The target is the lactose/cellobiose-specific IIB subunit of a Clostridium phosphotransferase system.

Target sequence: MKIVLVCLNGMSTGDLVNKMNKISIEKNLDLDITGVGYTDIVKEIDGASVILLGPQVKHYIRKVREMAEPKEIPVQIIDHITYGMRNADKVIDLALNIAKK

Starting nanobody, numbered sequentially: QVQLQESGGGLVQAGGSLRLSCAAAGRVDELRWIGWFRQAPGKEREFVGTMMRGNGIKYYADSVKGRFIISRDNAKNTVYLQMNSLKPEDTAVYYCAARLKNSRGIRRNTYWGQGTQVTVSS

Predicted complex (target, then binder):
């Protein structure tokens, strides 16, 4: 399962993305987490199962959904507290719950 | 298909060192990560450490960080686990594990080796 995490710029999510990938491997989950900035979503959207937006880019949600809807890719915002705490377990749980639908 | 073969297990005294090898064959160019898990008697299998194939980033379990080092030889499609400052609690069967890239939306399975025994005596 490919998870695309969108942030204000791609480098600011590196810590959260690394934590999520480490947890995926540790728990033997089928997850592949990639972080991108808004302008680079088009490079990673193909094959994505879920798109998650950081709170700083939540105002792009309608535009991101317009890109994702034809591909049937769900889009959700990560709440400010979860993102700020770099709570990788909660972000993984969010992604897994969304992908079920 | 990916085939994984571990070697280098054995008996070592506490404080000693041991190097495990995992030879990979098959769809090795399609691997996302390759690494190590272990299972002690009566315990569940636990993560030890892994290396991402694309960017070379390494992840380690907290219990082995600073003592264990993952490296690889790309020419031989082999990944190594250098285990230093070994403790009796490191005694386990060590498994090589690998997973394919998610480049086609295909669900990826984890491939496992047969395991190699590491015993650390006091």
């Amino acid at each position: 399962m490919k998870i695309v995490l969108v942030c204000l710029n791609g480098m600011s999510t590196g810590d959260l993305v690394n934590k999520m990938n480490k947890i995926s491997i540790e728990k033997n989950l089928d997850l592949d987490i990639t972080g991108v900035g808004y302008t680079d979503i088009v490079k990673e959207i193909d094959g994505a199962s879920v798109i998650l937006l950081g709170p700083q880019v939540k105002h792009y949600i309608r535009k991101v959904r317009e890109m994702a809807e034809p591909k049937e890719i769900p889009v959700q915002i990560i709440d400010h507290i979860t993102y700020g705490m770099r709570n990788a377990d909660k972000v993984i749980d969010l992604a897994l719950n969304i992908a079920k639908k | 298909q990916v085939q994984l073969q571990e070697s280098g297990g054995g008996l070592v005294q506490a404080g000693g060192s041991l190097r495990l090898s995992c030879a990979a064959a098959g769809r090795v160019d399609e691997l996302r990560w390759i690494g190590w898990f272990r299972q002690a008697p009566g315990k569940e299998r636990e993560f030890v450490g892994t290396m991402m194939r694309g960017n070379g980033i390494k992840y380690y379990a907290d219990s082995v960080k600073g003592r264990f080092i993952i490296s690889r030889d790309n020419a031989k499609n082999t990944v190594y686990l250098q285990m230093n400052s070994l403790k009796p609690e490191d005694t386990a069967v060590y498994y090589c594990a690998a997973r394919l890239k998610n480049s086609r939306g295909i669900r990826r399975n984890t491939y496992w080796g047969q395991g190699t025994q590491v015993t650390v005596s006091s």

All structures, and all gains, losses and ties in binding, are computed rather than measured.

Tyr59Trp with Asn102Ala probably improves binding. In CDR2, the larger Trp59 covers the same target helix residues as tyrosine: Asn18, Asn21, Lys22 and Ile25. In CDR3, Ala102 still rests against the target's Asp32, adding a backbone hydrogen bond to it and packing against Met1 and Lys2. A small side chain may let the loop approach these strands, though either change could explain the gain. Both enter the running best.

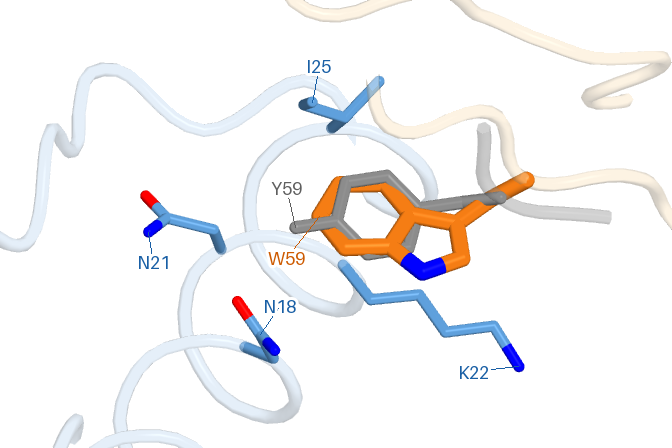
Tyr59Trp beside target Asn18, Asn21, Lys22 and Ile25, with the old side chain gray, the new one orange and target residues blue. These views use one predicted model apiece and draw its polar contacts as dashes; the text goes by what most predictions agree on, which may be fewer bonds.

Following Arg99Tyr and Thr110Ser in CDR3, the binder is predicted to bind much less tightly. Arg99 had hydrogen-bonded to target Asn28 and Leu29 and lain against Asp30, while Thr110 had bonded to Asn28. The variant has no reliable modelled position, so its contacts cannot explain the loss.

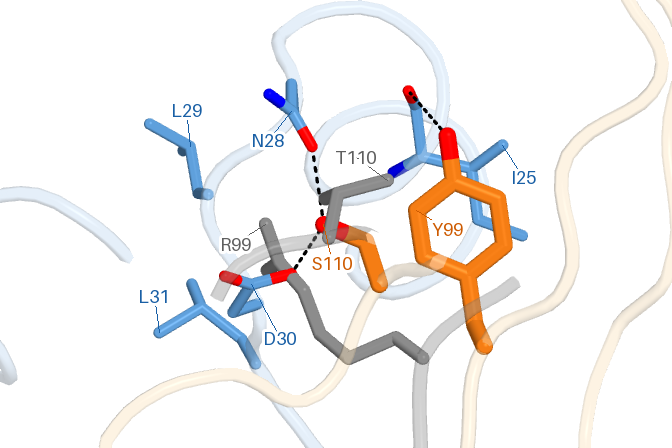
Arg99Tyr and Thr110Ser near target Ile25 and Asn28 to Leu31.

For Trp59Phe with Arg107Gly, the predicted trend in binding is flat. Phe59 covers the same helix residues, and CDR3 position 107 only grazes target Asp30 either way. A smaller aromatic ring appears adequate, but the running best keeps Trp59 and Arg107.

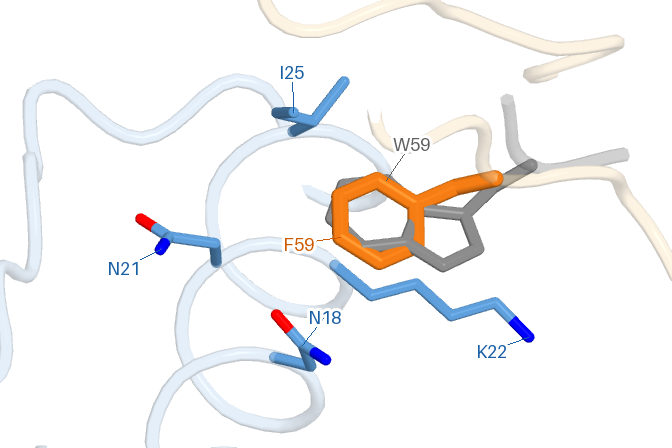
Trp59Phe against target Asn18, Asn21, Lys22 and Ile25.

The predicted affinity of the Ile57Val, Arg104Gly variant falls behind the running best. Ile57 in CDR2 had only brushed target Asn18. Arg104 in CDR3 had lain along target Gly47, Ala48, Ser49 and Ile73 and hydrogen-bonded to the backbones of Gly47, Lys71 and Glu72; glycine retains just a trace of contact with Gly47. That loss is conspicuous, but need not be the cause.

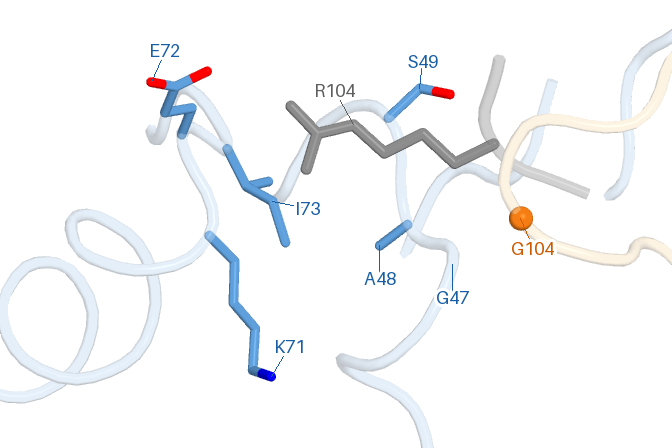
Arg104Gly near target Gly47 to Ser49 and Lys71 to Ile73.

With Arg104His and Arg107Tyr, the binding outlook is likely negative. Rings replace flexible, positively charged side chains, one lying by the target's Gly47 loop and the other near Asp30. No dependable complex emerges to show which matters.

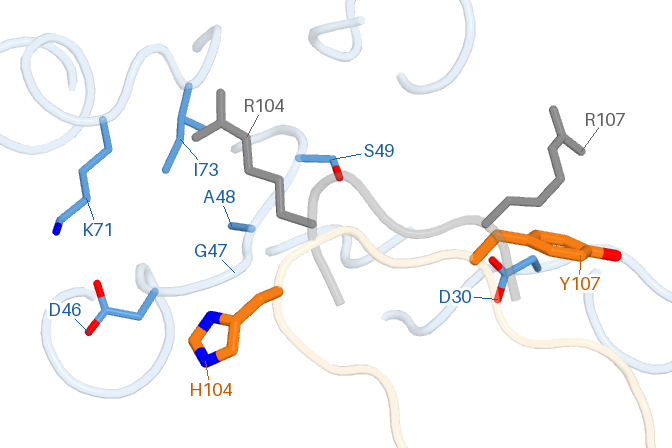
Arg104His and Arg107Tyr near target Asp30, Asp46 to Ser49, Lys71 and Ile73.

If Thr110Ser is made alone, predicted binding goes down. Serine keeps the hydrogen bond to target Asn28, yet binder Ala102 loses touch with Lys2, and Arg104 loses its packing against Ala48 and its bond to Gly47. Threonine's methyl group may help hold CDR3 in shape.

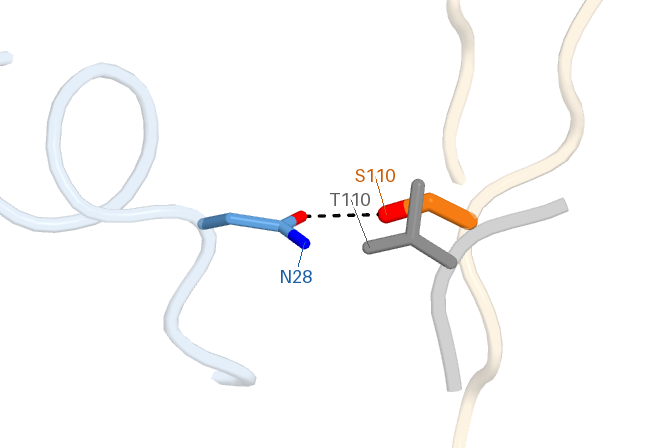
Thr110Ser beside target Asn28.

Arg99Pro with Ala102Glu probably impairs binding severely. No trustworthy placement is found. Proline restricts the backbone and cannot reproduce arginine's bonds to the target's Asn28 loop, while glutamate brings negative charge toward target Asp32. Either could be responsible.

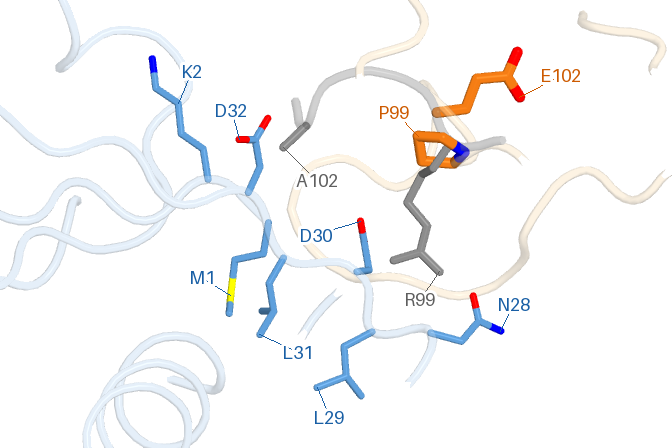
Ala102Glu and Arg99Pro, laid onto the earlier pose, near target Met1, Lys2 and Asn28 to Asp32.

After Ser103Tyr and Arg108Lys in CDR3, the binder is expected to hold less tightly. Ser103 had skimmed target Gly47, and Arg108 had bonded through its backbone to Asp30; neither replacement makes lasting contact. Lysine preserves the charge, so the lost bond suggests a shifted loop.

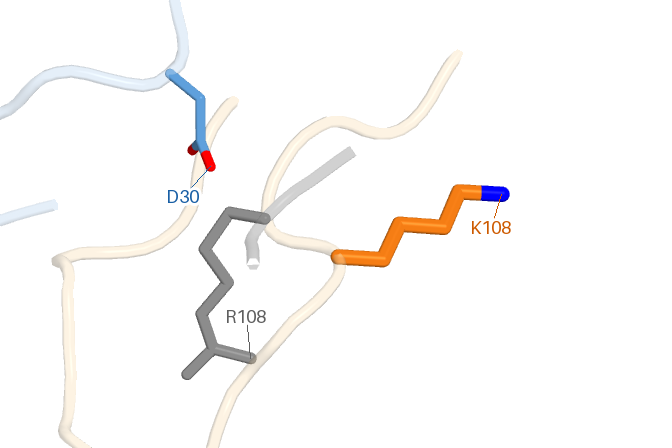
Arg108Lys beside target Asp30.

For Trp33Arg with Arg99His, predicted binding moves sharply downward. Trp33 in CDR1 had packed against target Ile25, a hydrophobic partner poorly suited to a charged replacement. Histidine also lacks arginine's reach toward Asn28. With the complex unresolved, these remain possibilities.

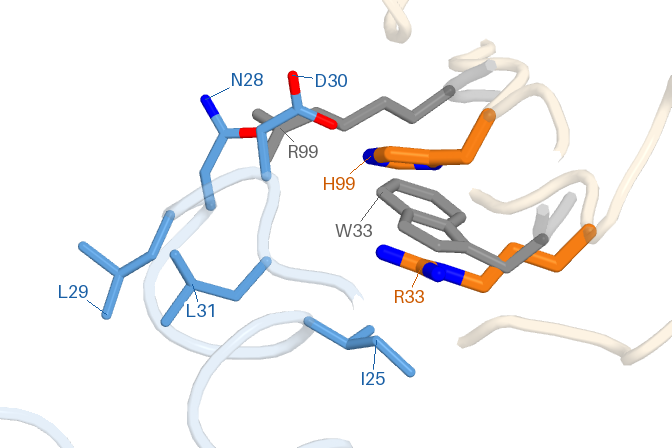
Arg99His and Trp33Arg near target Ile25 and Asn28 to Leu31.

In predicted affinity, the Ser103Asp, Arg108Trp variant trails the running best. Position 103 stays marginal to target Gly47, while Trp108 loses the backbone bond to Asp30 and hardly reaches it. Binder Ala102 also leaves target Met1, and Arg104 leaves Ala48, again suggesting a displaced CDR3.

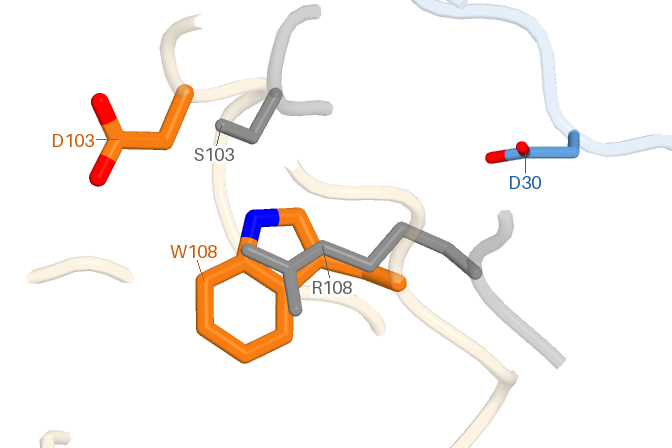
Arg108Trp and Ser103Asp with target Asp30.

The predicted outlook for Arg32Asn with Arg99Trp is strongly negative. Arg32 in CDR1 had formed a salt bridge with target Asp32 and a hydrogen bond to the Ile33 backbone. Short, neutral asparagine cannot form that bridge, and tryptophan may crowd the Asn28 loop, but no credible complex separates the effects.

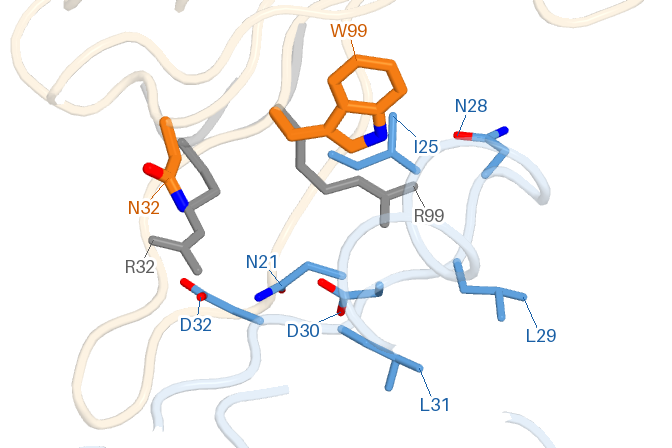
Arg99Trp and Arg32Asn, laid onto the earlier pose, near target Asn21, Ile25 and Asn28 to Asp32.

If Ser103Arg is introduced, predicted binding stays put. The faint contact with target Gly47 disappears and the arginine finds no steady partner, so its charge seems to add nothing. Ser103 stays.

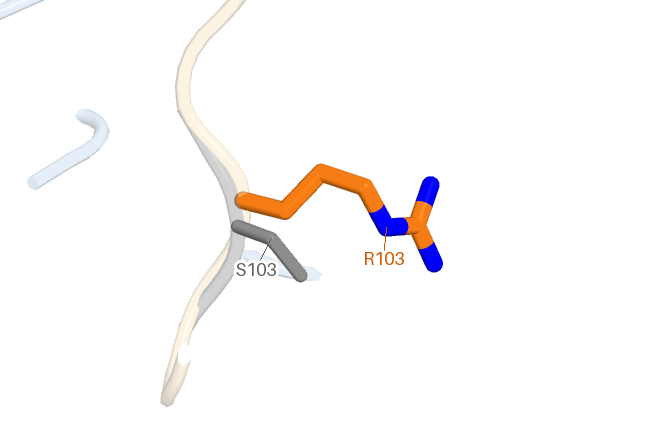
Ser103Arg, with no target residue close enough to draw.

Arg104Gly with Arg108Met probably makes little difference to binding. Gly104 again gives up nearly all contact around target Gly47, while Met108 keeps the backbone bond to Asp30 and adds packing against it. Either methionine compensates, or Arg104 matters less than its contacts suggest. Neither change is kept.

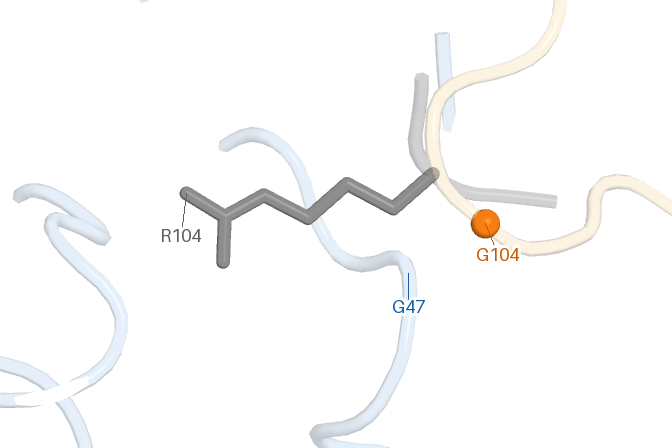
Arg104Gly beside target Gly47, with the old binder laid onto the new pose.

Following Arg99Lys and Arg108Asp, the binder should bind far less tightly, according to the prediction. Lysine keeps the charge but lacks arginine's branched hydrogen-bonding group, and Asp108 may repel target Asp30. The binder cannot be placed reliably enough to check either idea.

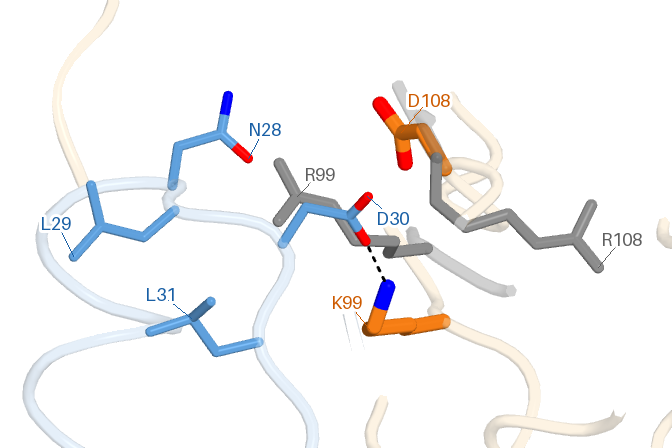
Arg99Lys and Arg108Asp near target Asn28 to Leu31.

For Gly54Glu, the direction of predicted binding is upward. This CDR2 position makes no lasting target contact before or after, so the contacts leave the gain unexplained. Glu54 joins the running best.

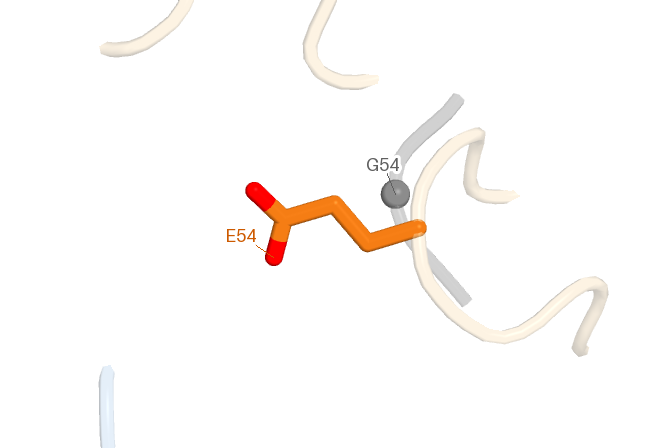
Gly54Glu, with no target residue close enough to draw.

The predicted affinity of the Ile34Met, Arg99Ala variant comes out ahead. Position 34 in CDR1 stays clear of the target, and Ala99 gives up arginine's contacts with Asn28, Leu29 and Asp30. Instead, binder Asn109 gains a backbone bond to Asp30, and Arg32 trades its bond to target Ile33 for bonds to Asn21 and the Leu31 backbone. Arg99 is therefore dispensable here. Alanine may let CDR3 resettle in a way that larger residues or rigid proline do not, although Met34 could also contribute. Both changes are kept.

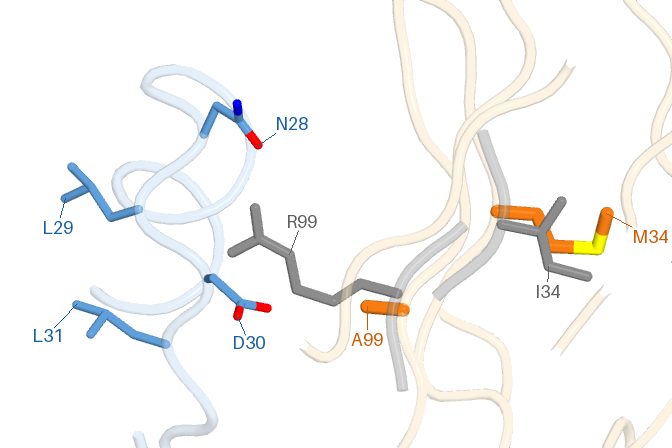
Arg99Ala and Ile34Met near target Asn28 to Leu31.

With Thr50Ile and Thr110Ser, the binding outlook is likely very negative. Ile50 in CDR2 still meets target Ile25, but framework Phe47 no longer does, perhaps displaced by the added bulk. Thr110 now bonds to target Asp30 through both backbone and side chain; serine keeps only the backbone bond. Since Thr110Ser was unfavorable alone, it may account for part of the loss.

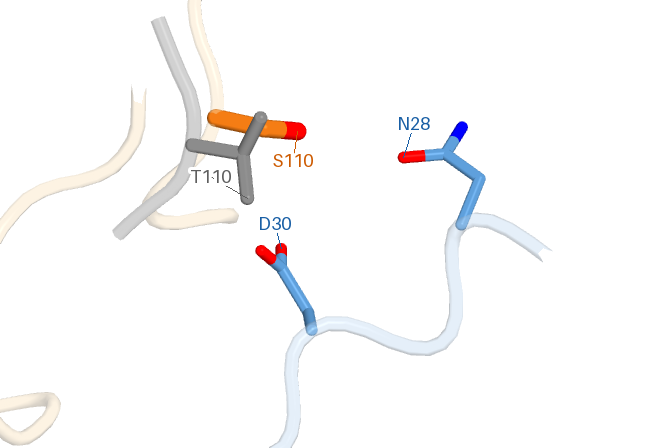
Thr110Ser beside target Asn28 and Asp30.

If Thr50Tyr and Met52Ala are made in CDR2, predicted binding drops steeply. Tyr50 reaches target Lys22 as well as Ile25, while Ala52 loses methionine's light touch on Ile25. Binder Phe37 gains contact with Ile25, but Trp59 loses Asn18, Asn21 and Ile25. The tyrosine may wedge Trp59 off the helix, though Met52Ala is not tested separately.

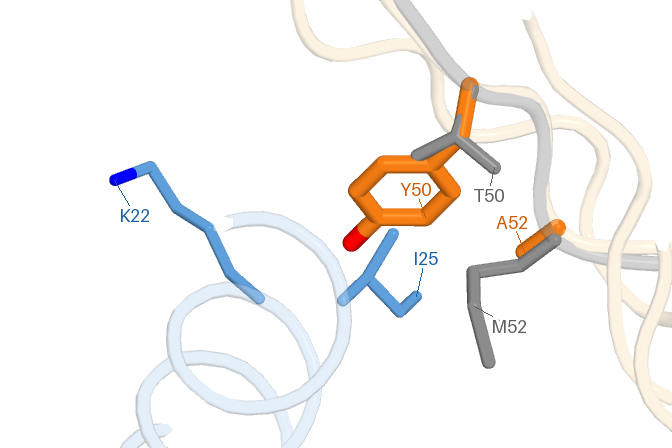
Thr50Tyr and Met52Ala near target Lys22 and Ile25.

Ser103His probably leaves binding about the same. Neither residue contacts the target steadily, consistent with a position that contributes little. Ser103 is retained.

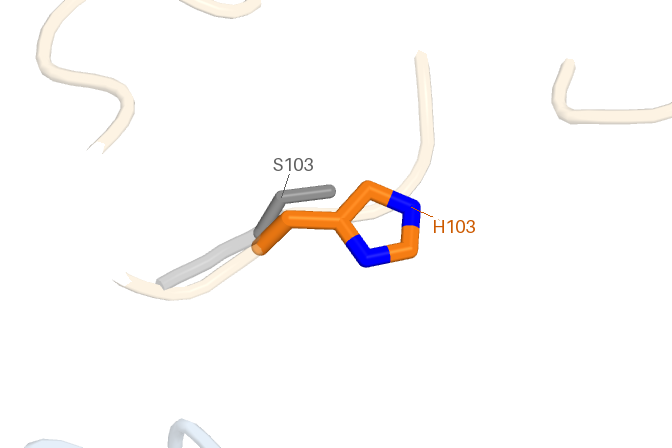
Ser103His, with no target residue close enough to draw.

The best design overall carries Ile34Met, Gly54Glu, Tyr59Trp, Arg99Ala and Asn102Ala. It is predicted to bind far better than the start, with moderate confidence in the modelled interface.

Its sequence: QVQLQESGGGLVQAGGSLRLSCAAAGRVDELRWMGWFRQAPGKEREFVGTMMRENGIKWYADSVKGRFIISRDNAKNTVYLQMNSLKPEDTAVYYCAAALKASRGIRRNTYWGQGTQVTVSS

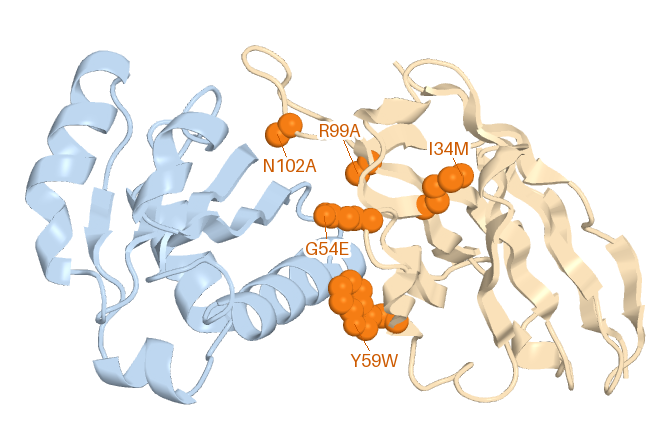
The whole final complex, target pale blue and binder pale orange, with side chains that differ from the start as orange spheres.

Against this target, the predictions favor aromatic cover for the helix around Ile25, supplied by binder Trp33, Phe47 and Trp59 (phenylalanine also appears to serve at 59), with a compact threonine at 50. Along the target's strands, they favor Arg32 pairing with Asp32 and a small Ala102 lying against Lys2 and Asp32. Target Asp30 is held by a salt bridge from Arg108, backbone bonds from Asn109 and Thr110, and the Thr110 hydroxyl. Ala99, Met34 and Glu54 belong to the favored design without steady target contacts.

The clearest change to avoid is Thr110Ser. Designs with more bulk at 50, arginine at 33, asparagine at 32, large replacements or proline at 99, or acidic residues at 102 or 108 also fare poorly in the predictions, though each of these changes was tested alongside another.